Mutating a nanobody against an HTH araC/xylS-type domain-containing protein

The target, an HTH araC/xylS-type domain-containing protein from Hyphomicrobiales: MRAGRSAQIVIVDCREPIHDKHGRAKLSPEPVKLALVLEESLDRQAVFSNGYSDYLLWPLTEQEVLRRLTACIVQFAQRSTPPFFSADPIVQNSCSLLAQRVDQQITLVELARMVGTNRTTLTTRFETSFGCGPMTWLRRYRMTEAADRLRNGHESIGKVAESFSYENSNNFSTAFKAFHGLSPLRYRKMIRRREKPA

The starting nanobody, numbered sequentially along its chain: DVQLVESGGGLVQAGGSLRLSCAASGFTSTALYDYWGRQAPGKGREWVSGIVVISGYTAYASSVKGRFTISRDNAKNTLYLQMNNLKPEDTALYYCARFVYDPSELVVYNYWGQGTQVTVSS

Every structure and binding outcome here is a computed prediction, and none has been measured in an experiment.

1. The starting nanobody is our first template, the design to beat. Should a mutant taking threonine 30 to isoleucine in CDR1, with isoleucine 54 to threonine and tyrosine 57 to tryptophan in CDR2, count as a downgrade? Yes, a downgrade is predicted. Ile30 rests against target Leu66, where Thr30 only grazes target Glu62, but position 54 loses its own light touch on Leu66. Neither ring at 57 finds a lasting partner. The binder also shifts, so the loss cannot be traced to one mutation.

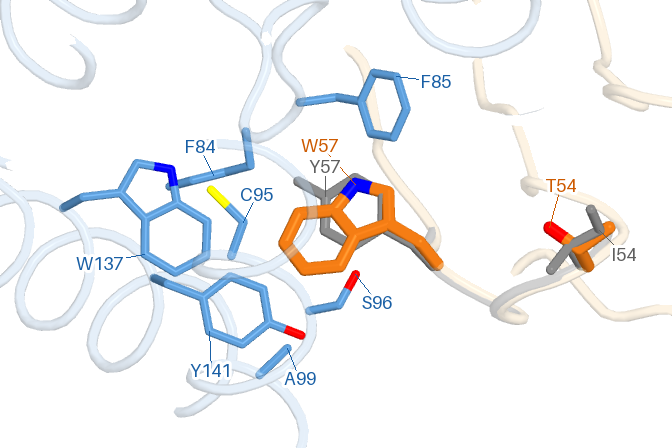
Tyrosine 57 to tryptophan and isoleucine 54 to threonine with target Phe84, Phe85 and Trp137, showing old side chains in gray, new ones in orange and target residues in blue. Each close-up shows one of several predicted models, with close polar atoms joined by dashes; the discussion ignores those that don't recur across predictions.

2. Is binding better or worse with tyrosine 57 to phenylalanine plus two CDR3 mutations, phenylalanine 99 to leucine and leucine 106 to glycine? Far worse, by prediction, and the mutant cannot be placed reliably on the target. In the template, Phe99 lies against target Gln8 and Ile73, while Leu106 holds target Ile11 through packing and backbone hydrogen bonding. Losing the ring and introducing a flexible glycine may both loosen CDR3.

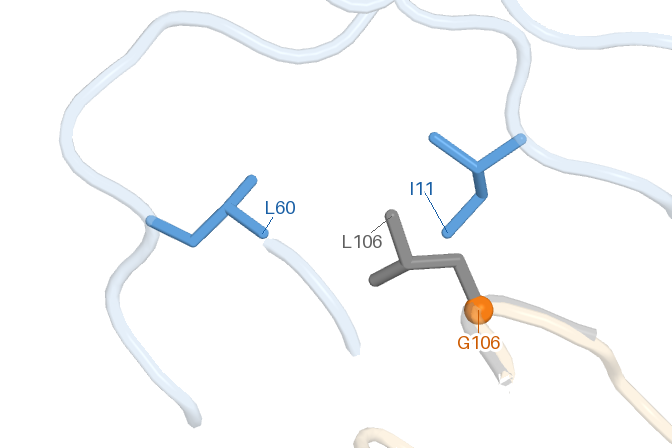
Leucine 106 to glycine, with target Ile11 and Leu60.

3. Would tyrosine 109 to threonine in CDR3 make the binder better? Probably not; it looks worse, and no dependable binding arrangement emerges. The template's Tyr109 lies across Arg5 and Ala7 on a target strand. Threonine generally suits strands, so this lone mutation suggests that the position needs the reach and broad surface of the tyrosine.

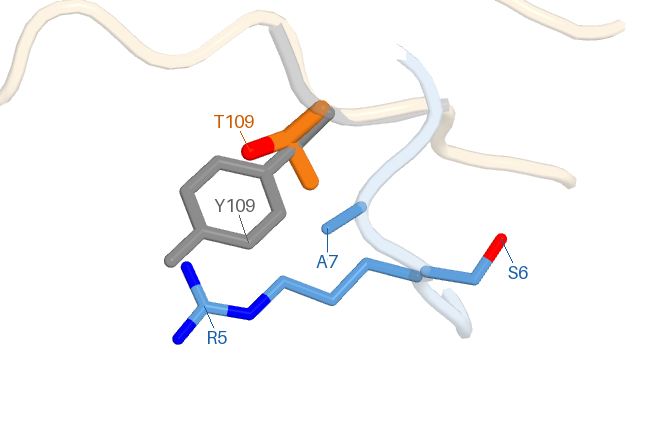
Tyrosine 109 to threonine, with target Arg5, Ser6 and Ala7.

4. Are valine 52 to isoleucine in CDR2, and tyrosine 101 to phenylalanine and asparagine 110 to threonine in CDR3, expected to increase affinity? No; a decrease is expected. Ile52 reaches target Val74 as well as Thr70, and Thr110 adds packing against target Gln8. Phe101 keeps target Ile11 and Leu69 but trades Val65 for Leu60. Meanwhile the binder moves and its Leu32 leaves target Leu66, which may offset the local gains.

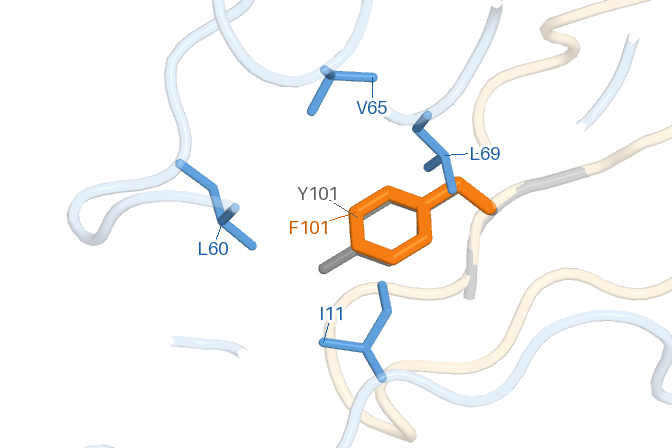
Tyrosine 101 to phenylalanine, with target Ile11, Leu60, Val65 and Leu69.

5. Is a mutant combining phenylalanine 99 to leucine, leucine 106 to glycine and asparagine 110 to threonine a step down from the template? Yes, a large one is predicted, with no trustworthy model of the complex. As in mutant 2, the side chains that meet target Gln8, Ile73 and Ile11 are trimmed or removed. The repetition casts suspicion on Leu99 and Gly106 without separating them.

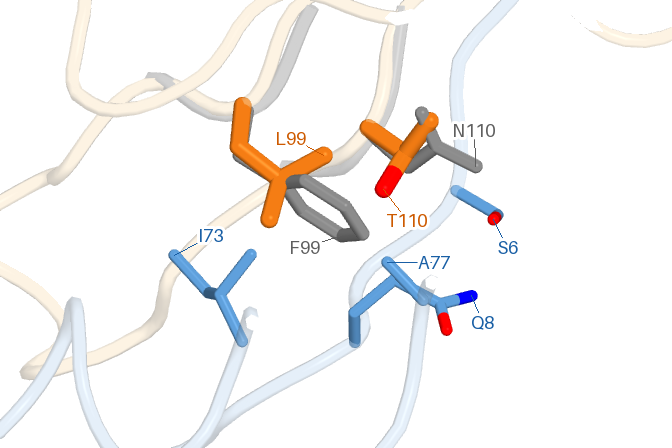
Asparagine 110 to threonine and phenylalanine 99 to leucine, with target Ser6, Gln8 and Ile73.

6. Does the nanobody bind better or worse with leucine 32 to tyrosine in CDR1, and asparagine 110 to tyrosine and tyrosine 111 to glutamine in CDR3? Much worse is the prediction, and its placement is uncertain. The template's Leu32 fits against Leu66, Leu69 and Ile73 on a target helix, and its Tyr111 both packs against and hydrogen bonds to target Arg5. A tyrosine at 32 may crowd that hydrophobic patch, though either CDR3 mutation could also be responsible.

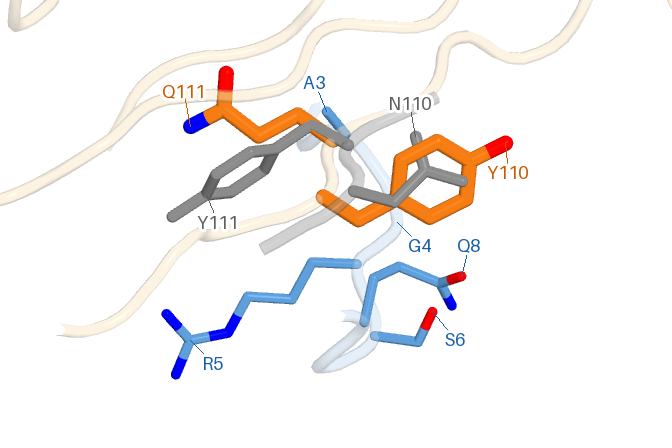
Asparagine 110 to tyrosine and tyrosine 111 to glutamine, with target Arg5, Ser6 and Gln8.

7. Would tyrosine 57 to phenylalanine, phenylalanine 99 to leucine and tyrosine 101 to phenylalanine improve the binder? Probably not; it looks far worse and finds no convincing fit. The template's Phe99 and Tyr101 each bridge the target's strand and helix, the former at Gln8 and Ile73, the latter at Ile11, Val65 and Leu69. Every mutant with Leu99 has fared badly, hinting that this gap needs a ring, although that mutation never appears alone.

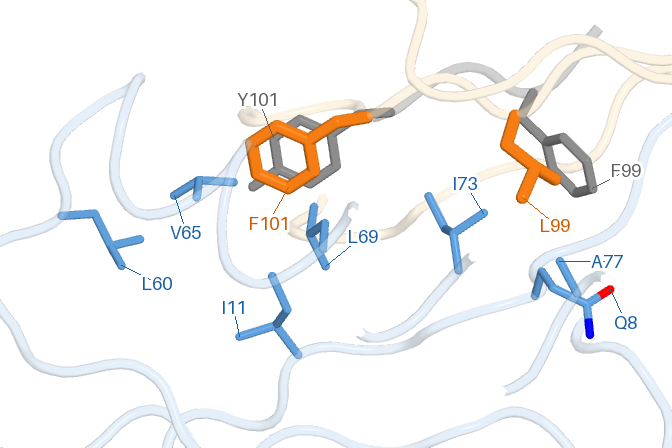
Tyrosine 101 to phenylalanine and phenylalanine 99 to leucine, with target Gln8, Ile11, Leu69 and Ile73.

8. Should isoleucine 54 to leucine, tyrosine 57 to threonine and tyrosine 101 to phenylalanine together be considered a downgrade? Yes, that is the computed outcome. Leu54 sits more fully against target Leu66, position 57 still lacks a stable partner, and Phe101 keeps the tyrosine's neighbors. The binder shifts, bringing its Tyr109 onto target Ser6 and its Leu32 off target Leu66. Mutant 4 shares both Phe101 and that lost contact, so the hydroxyl may matter, but the contacts do not show how.

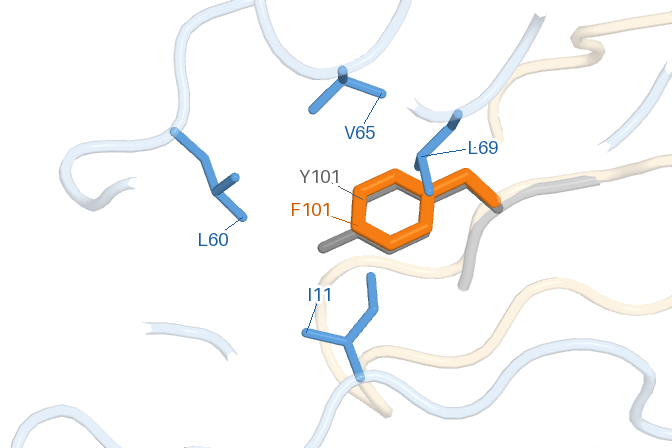
Tyrosine 101 to phenylalanine, with target Ile11, Val65 and Leu69.

9. Is affinity expected to rise with alanine 59 to leucine in CDR2, and valine 108 to phenylalanine and asparagine 110 to glutamine in CDR3? No; a steep fall is expected, with no clear binding position. The template's Ala59 merely brushes target Gln78, but Val108 is central, pairing its backbone with target Gln8 and Ile9 and tucking against Ile9 and Leu69. A bulky ring there could pry the paired backbones apart, though the other mutations may contribute.

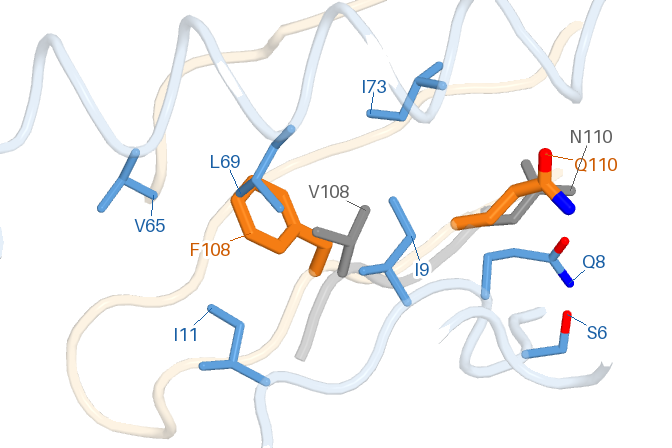
Valine 108 to phenylalanine and asparagine 110 to glutamine, with target Ser6, Gln8, Ile9 and Leu69.

10. Do phenylalanine 99 to tyrosine, asparagine 110 to leucine and tyrosine 111 to histidine leave binding better or worse? Better, by prediction, and this mutant becomes the template. Tyr99 keeps a ring against target Gln8 and Ile73 and also reaches Ala77. Leu110 preserves the backbone bonding to target Ser6 while adding packing against Gln8. His111 stays on target Arg5 but gives up the hydrogen bond. Extra packing around an intact backbone pairing plausibly explains the gain, with the credit belonging to the set.

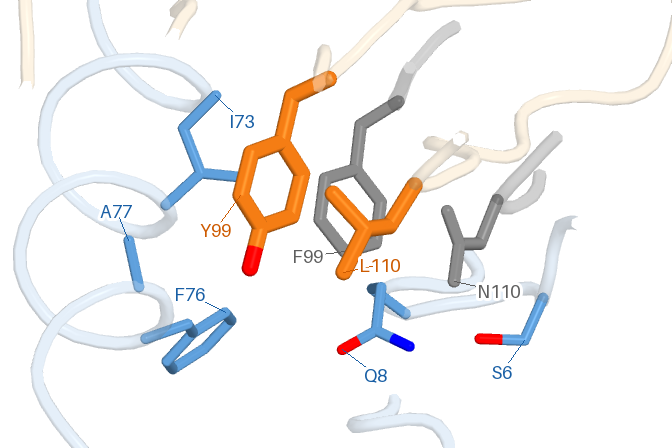
Phenylalanine 99 to tyrosine and asparagine 110 to leucine, with target Ser6, Gln8, Ile73 and Ala77.

11. Would tyrosine 101 to valine, valine 108 to tryptophan and tyrosine 109 to aspartate improve on the new template? Probably not; the mutant looks far worse, and its position on the target is unresolved. It removes the ring at 101, now against target Val65, Leu66 and Leu69, and the ring at 109, against target Arg5 and Ala7. As in mutant 9, it also puts a large aromatic at 108, where room is probably limited.

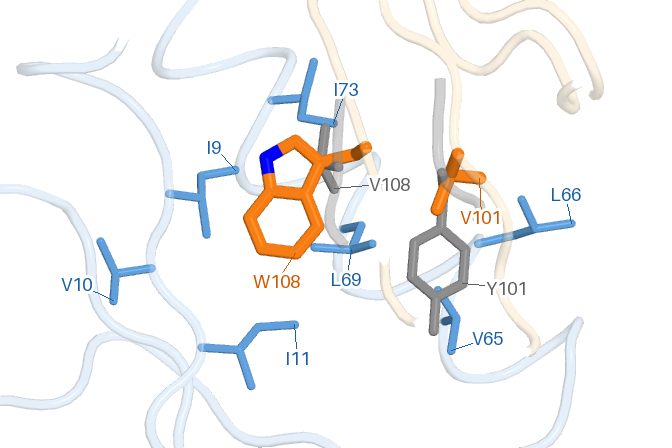
Valine 108 to tryptophan and tyrosine 101 to valine, with target Ile9, Val65, Leu66 and Leu69.

12. Should we expect higher affinity from serine 55 to aspartate in CDR2, with leucine 110 to asparagine and histidine 111 to tyrosine? No; a large decrease is expected, and no reliable complex is modelled. Positions 110 and 111 return to their starting residues, removing the leucine that lies against target Gln8. This suggests that Tyr99 may not suffice alone. However, the new charge at 55 could also be harmful, even though Ser55 has no regular partner.

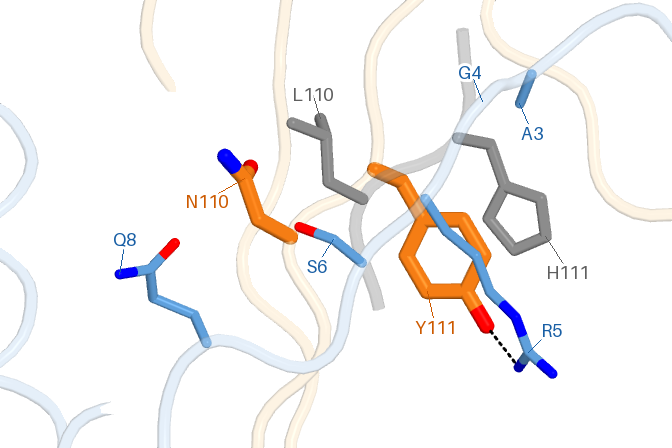
Leucine 110 to asparagine and histidine 111 to tyrosine, with target Arg5, Ser6 and Gln8.

13. Does leucine 106 to valine amount to a downgrade? Yes, a downgrade is predicted. Val106 retains both backbone bonding and packing with target Ile11, yet the binder's Tyr101 loses target Val65. The longer leucine may help organize this hydrophobic corner in a way that valine, branching close to the backbone, cannot. That reading also fits the mutants with glycine here.

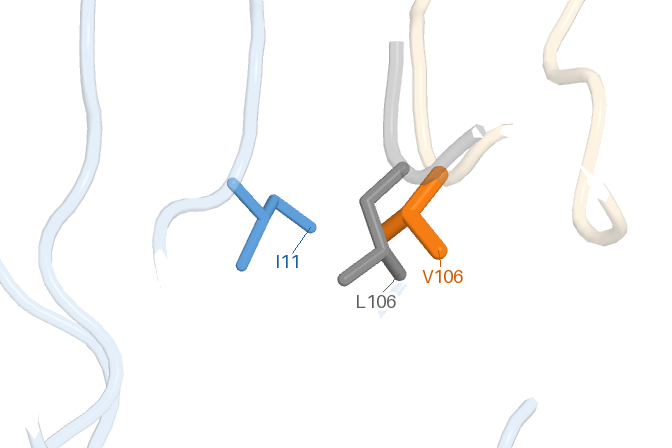
Leucine 106 to valine, with target Ile11.

14. Is binding stronger or weaker after valine 52 to isoleucine, leucine 110 to threonine and histidine 111 to tyrosine? Far weaker, as computed. Ile52 adds target Val74, Tyr111 recovers its hydrogen bond to target Arg5, and the binder's Leu32 gains target Leu69. Against that, Thr110 keeps the backbone link to target Ser6 but loses Gln8, and the binder shifts. The contacts hardly explain so large a drop, though mutant 12 also suffers when Leu110 and His111 are replaced together.

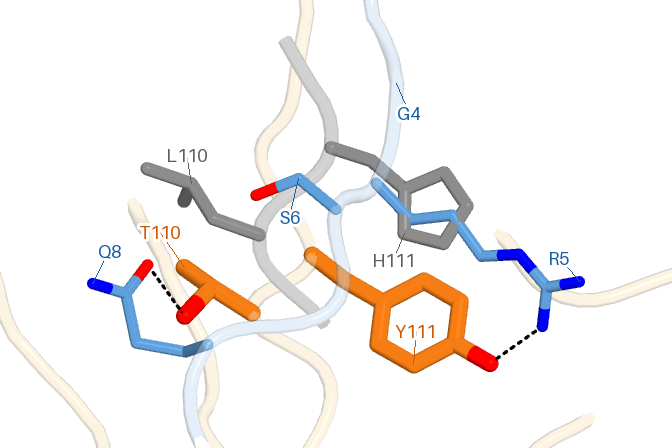
Leucine 110 to threonine and histidine 111 to tyrosine, with target Arg5, Ser6 and Gln8.

15. Would tyrosine 57 to serine make a better binder? Probably, yes, and Ser57 joins the template. Neither residue holds a lasting contact with the target, and the differences appear elsewhere. Framework Gln39 now packs against target Ala87 and hydrogen bonds to its backbone, while framework Arg45 hydrogen bonds to target Thr81. The binder's Tyr35, Val52 and Tyr95 lose their packing against target Ala77, Thr70 and Met1, respectively. A smaller side chain may let the framework settle toward the target's loop, but any such effect is indirect.

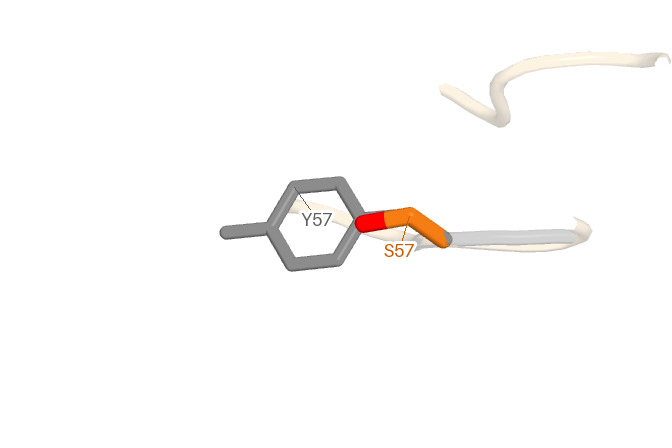
Tyrosine 57 to serine, with no target residue near enough to be drawn.

16. Are the CDR3 mutations valine 107 to leucine, tyrosine 109 to phenylalanine and leucine 110 to glutamine expected to raise affinity? No; a sharp decrease is expected. Locally little changes: Leu107 keeps target Ala7 and Val10, Gln110 keeps target Ser6 and Gln8, and Phe109 exchanges target Ser6 for Ala25. But the binder moves, its Thr30 leaves target Leu66, and the new framework hydrogen bonds to target Ala87 and Thr81 disappear. Packing gained at target Met1, Thr70 and Ile73 apparently fails to compensate.

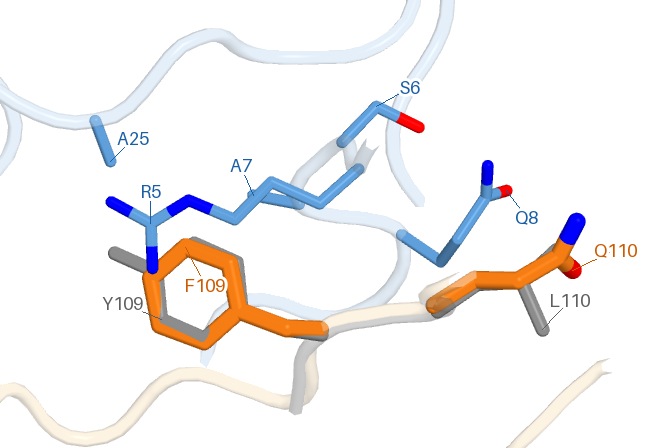
Tyrosine 109 to phenylalanine and leucine 110 to glutamine, with target Arg5, Ala7, Gln8 and Ala25.

17. Is the mutant with tyrosine 99 to serine, tyrosine 109 to aspartate and leucine 110 to glutamate a downgrade? Yes, a severe one is predicted. Ser99 hydrogen bonds to target Gln8 and still meets Ile73, but lacks Tyr99's current packing against target Phe76 and hydrogen bond to Ser80. Asp109 abandons target Arg5, Ser6 and Ala7 for a salt bridge with Arg194, while Glu110 keeps the leucine's partners. The binder shifts and again loses its framework bonds to target Ala87 and Thr81. The new polar links seem a poor exchange for the rings.

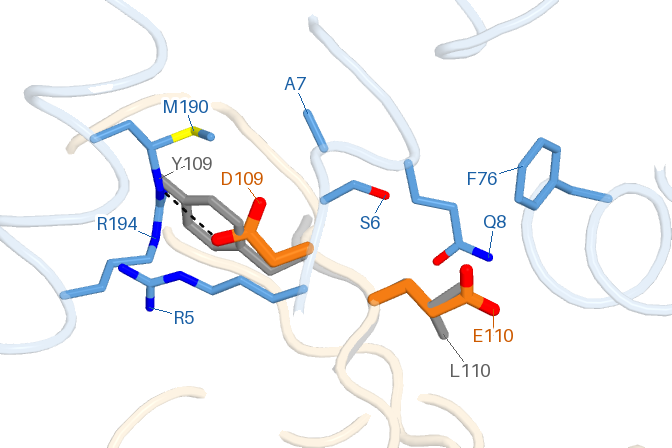
Tyrosine 109 to aspartate and leucine 110 to glutamate, with target Arg5, Ala7, Gln8 and Arg194.

18. Do valine 52 to threonine and isoleucine 54 to leucine, with glutamate 105 to glutamine in CDR3, leave binding better or worse? Better, by prediction, and all three are kept. Thr52 settles against target Thr70, which Val52 only skims, and Leu54 reaches target Leu66 and Arg67, where Ile54 has no firm contact. Gln105 gives up the glutamate's salt bridge to target Arg151 and its packing there and at Ile191, instead hydrogen bonding to target Asn152 and, through the backbone, to Arg194. The binder's Tyr109 also gains a hydrogen bond to target Asp148. Closer helix packing and the new polar links may both help.

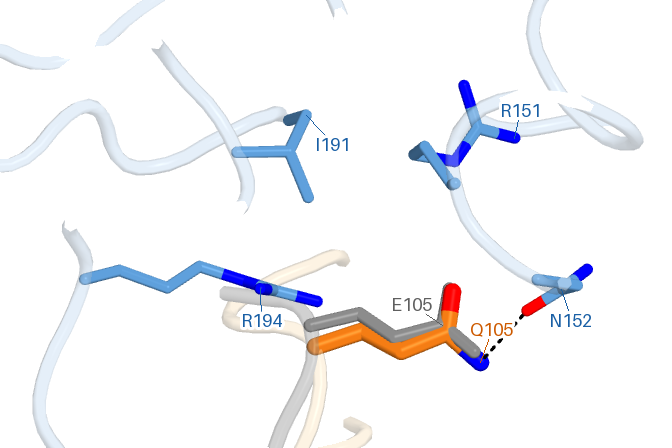
Glutamate 105 to glutamine, with target Arg151, Asn152, Ile191 and Arg194.

Mutant 18 is the best design overall and is predicted to bind far better than the starting nanobody. It carries Thr52, Leu54, Ser57, Tyr99, Gln105, Leu110 and His111.

Its sequence: DVQLVESGGGLVQAGGSLRLSCAASGFTSTALYDYWGRQAPGKGREWVSGITVLSGSTAYASSVKGRFTISRDNAKNTLYLQMNNLKPEDTALYYCARYVYDPSQLVVYLHWGQGTQVTVSS

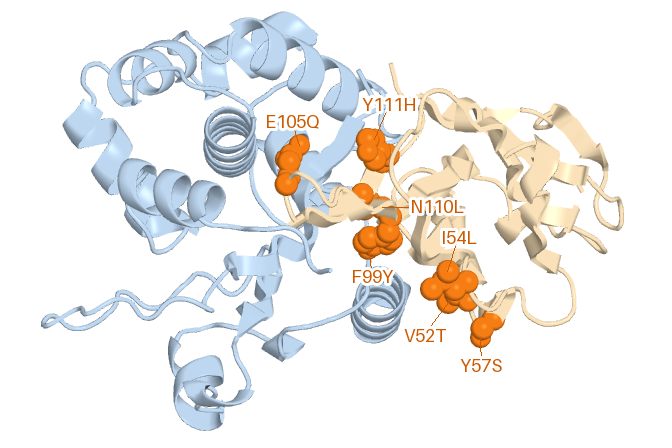
The final complex, with the target in pale blue, the binder in pale orange and side chains that differ from the start as orange spheres.

Against this target, the predictions favor a CDR3 that pairs with the strand running from Gly4 to Ile11, using the backbones of binder residues 106, 108 and 110 and continuing into framework Trp112. Along that stretch they prefer leucine at 106, a compact valine at 108 and tyrosine at 109, with Leu110 and His111 supported only in combination. Tyrosines at 99 and 101 bridge to the target helix, whose hydrophobic face is covered by the binder's Leu32 and Tyr33, with Thr52 and Leu54 alongside.

Around this core, the favored design has a small serine at 57, a neutral hydrogen bonder at 105, and framework Gln39 and Arg45 bonding to the target loop from Thr81 to Ala87. The predictions disfavor shortening 106 or 109 and, on the weaker evidence of combined mutations, enlarging 108, removing the ring at 99 or replacing Tyr101. They also tend to disfavor mutants that gain a local contact while pulling the binder away from contacts it already holds.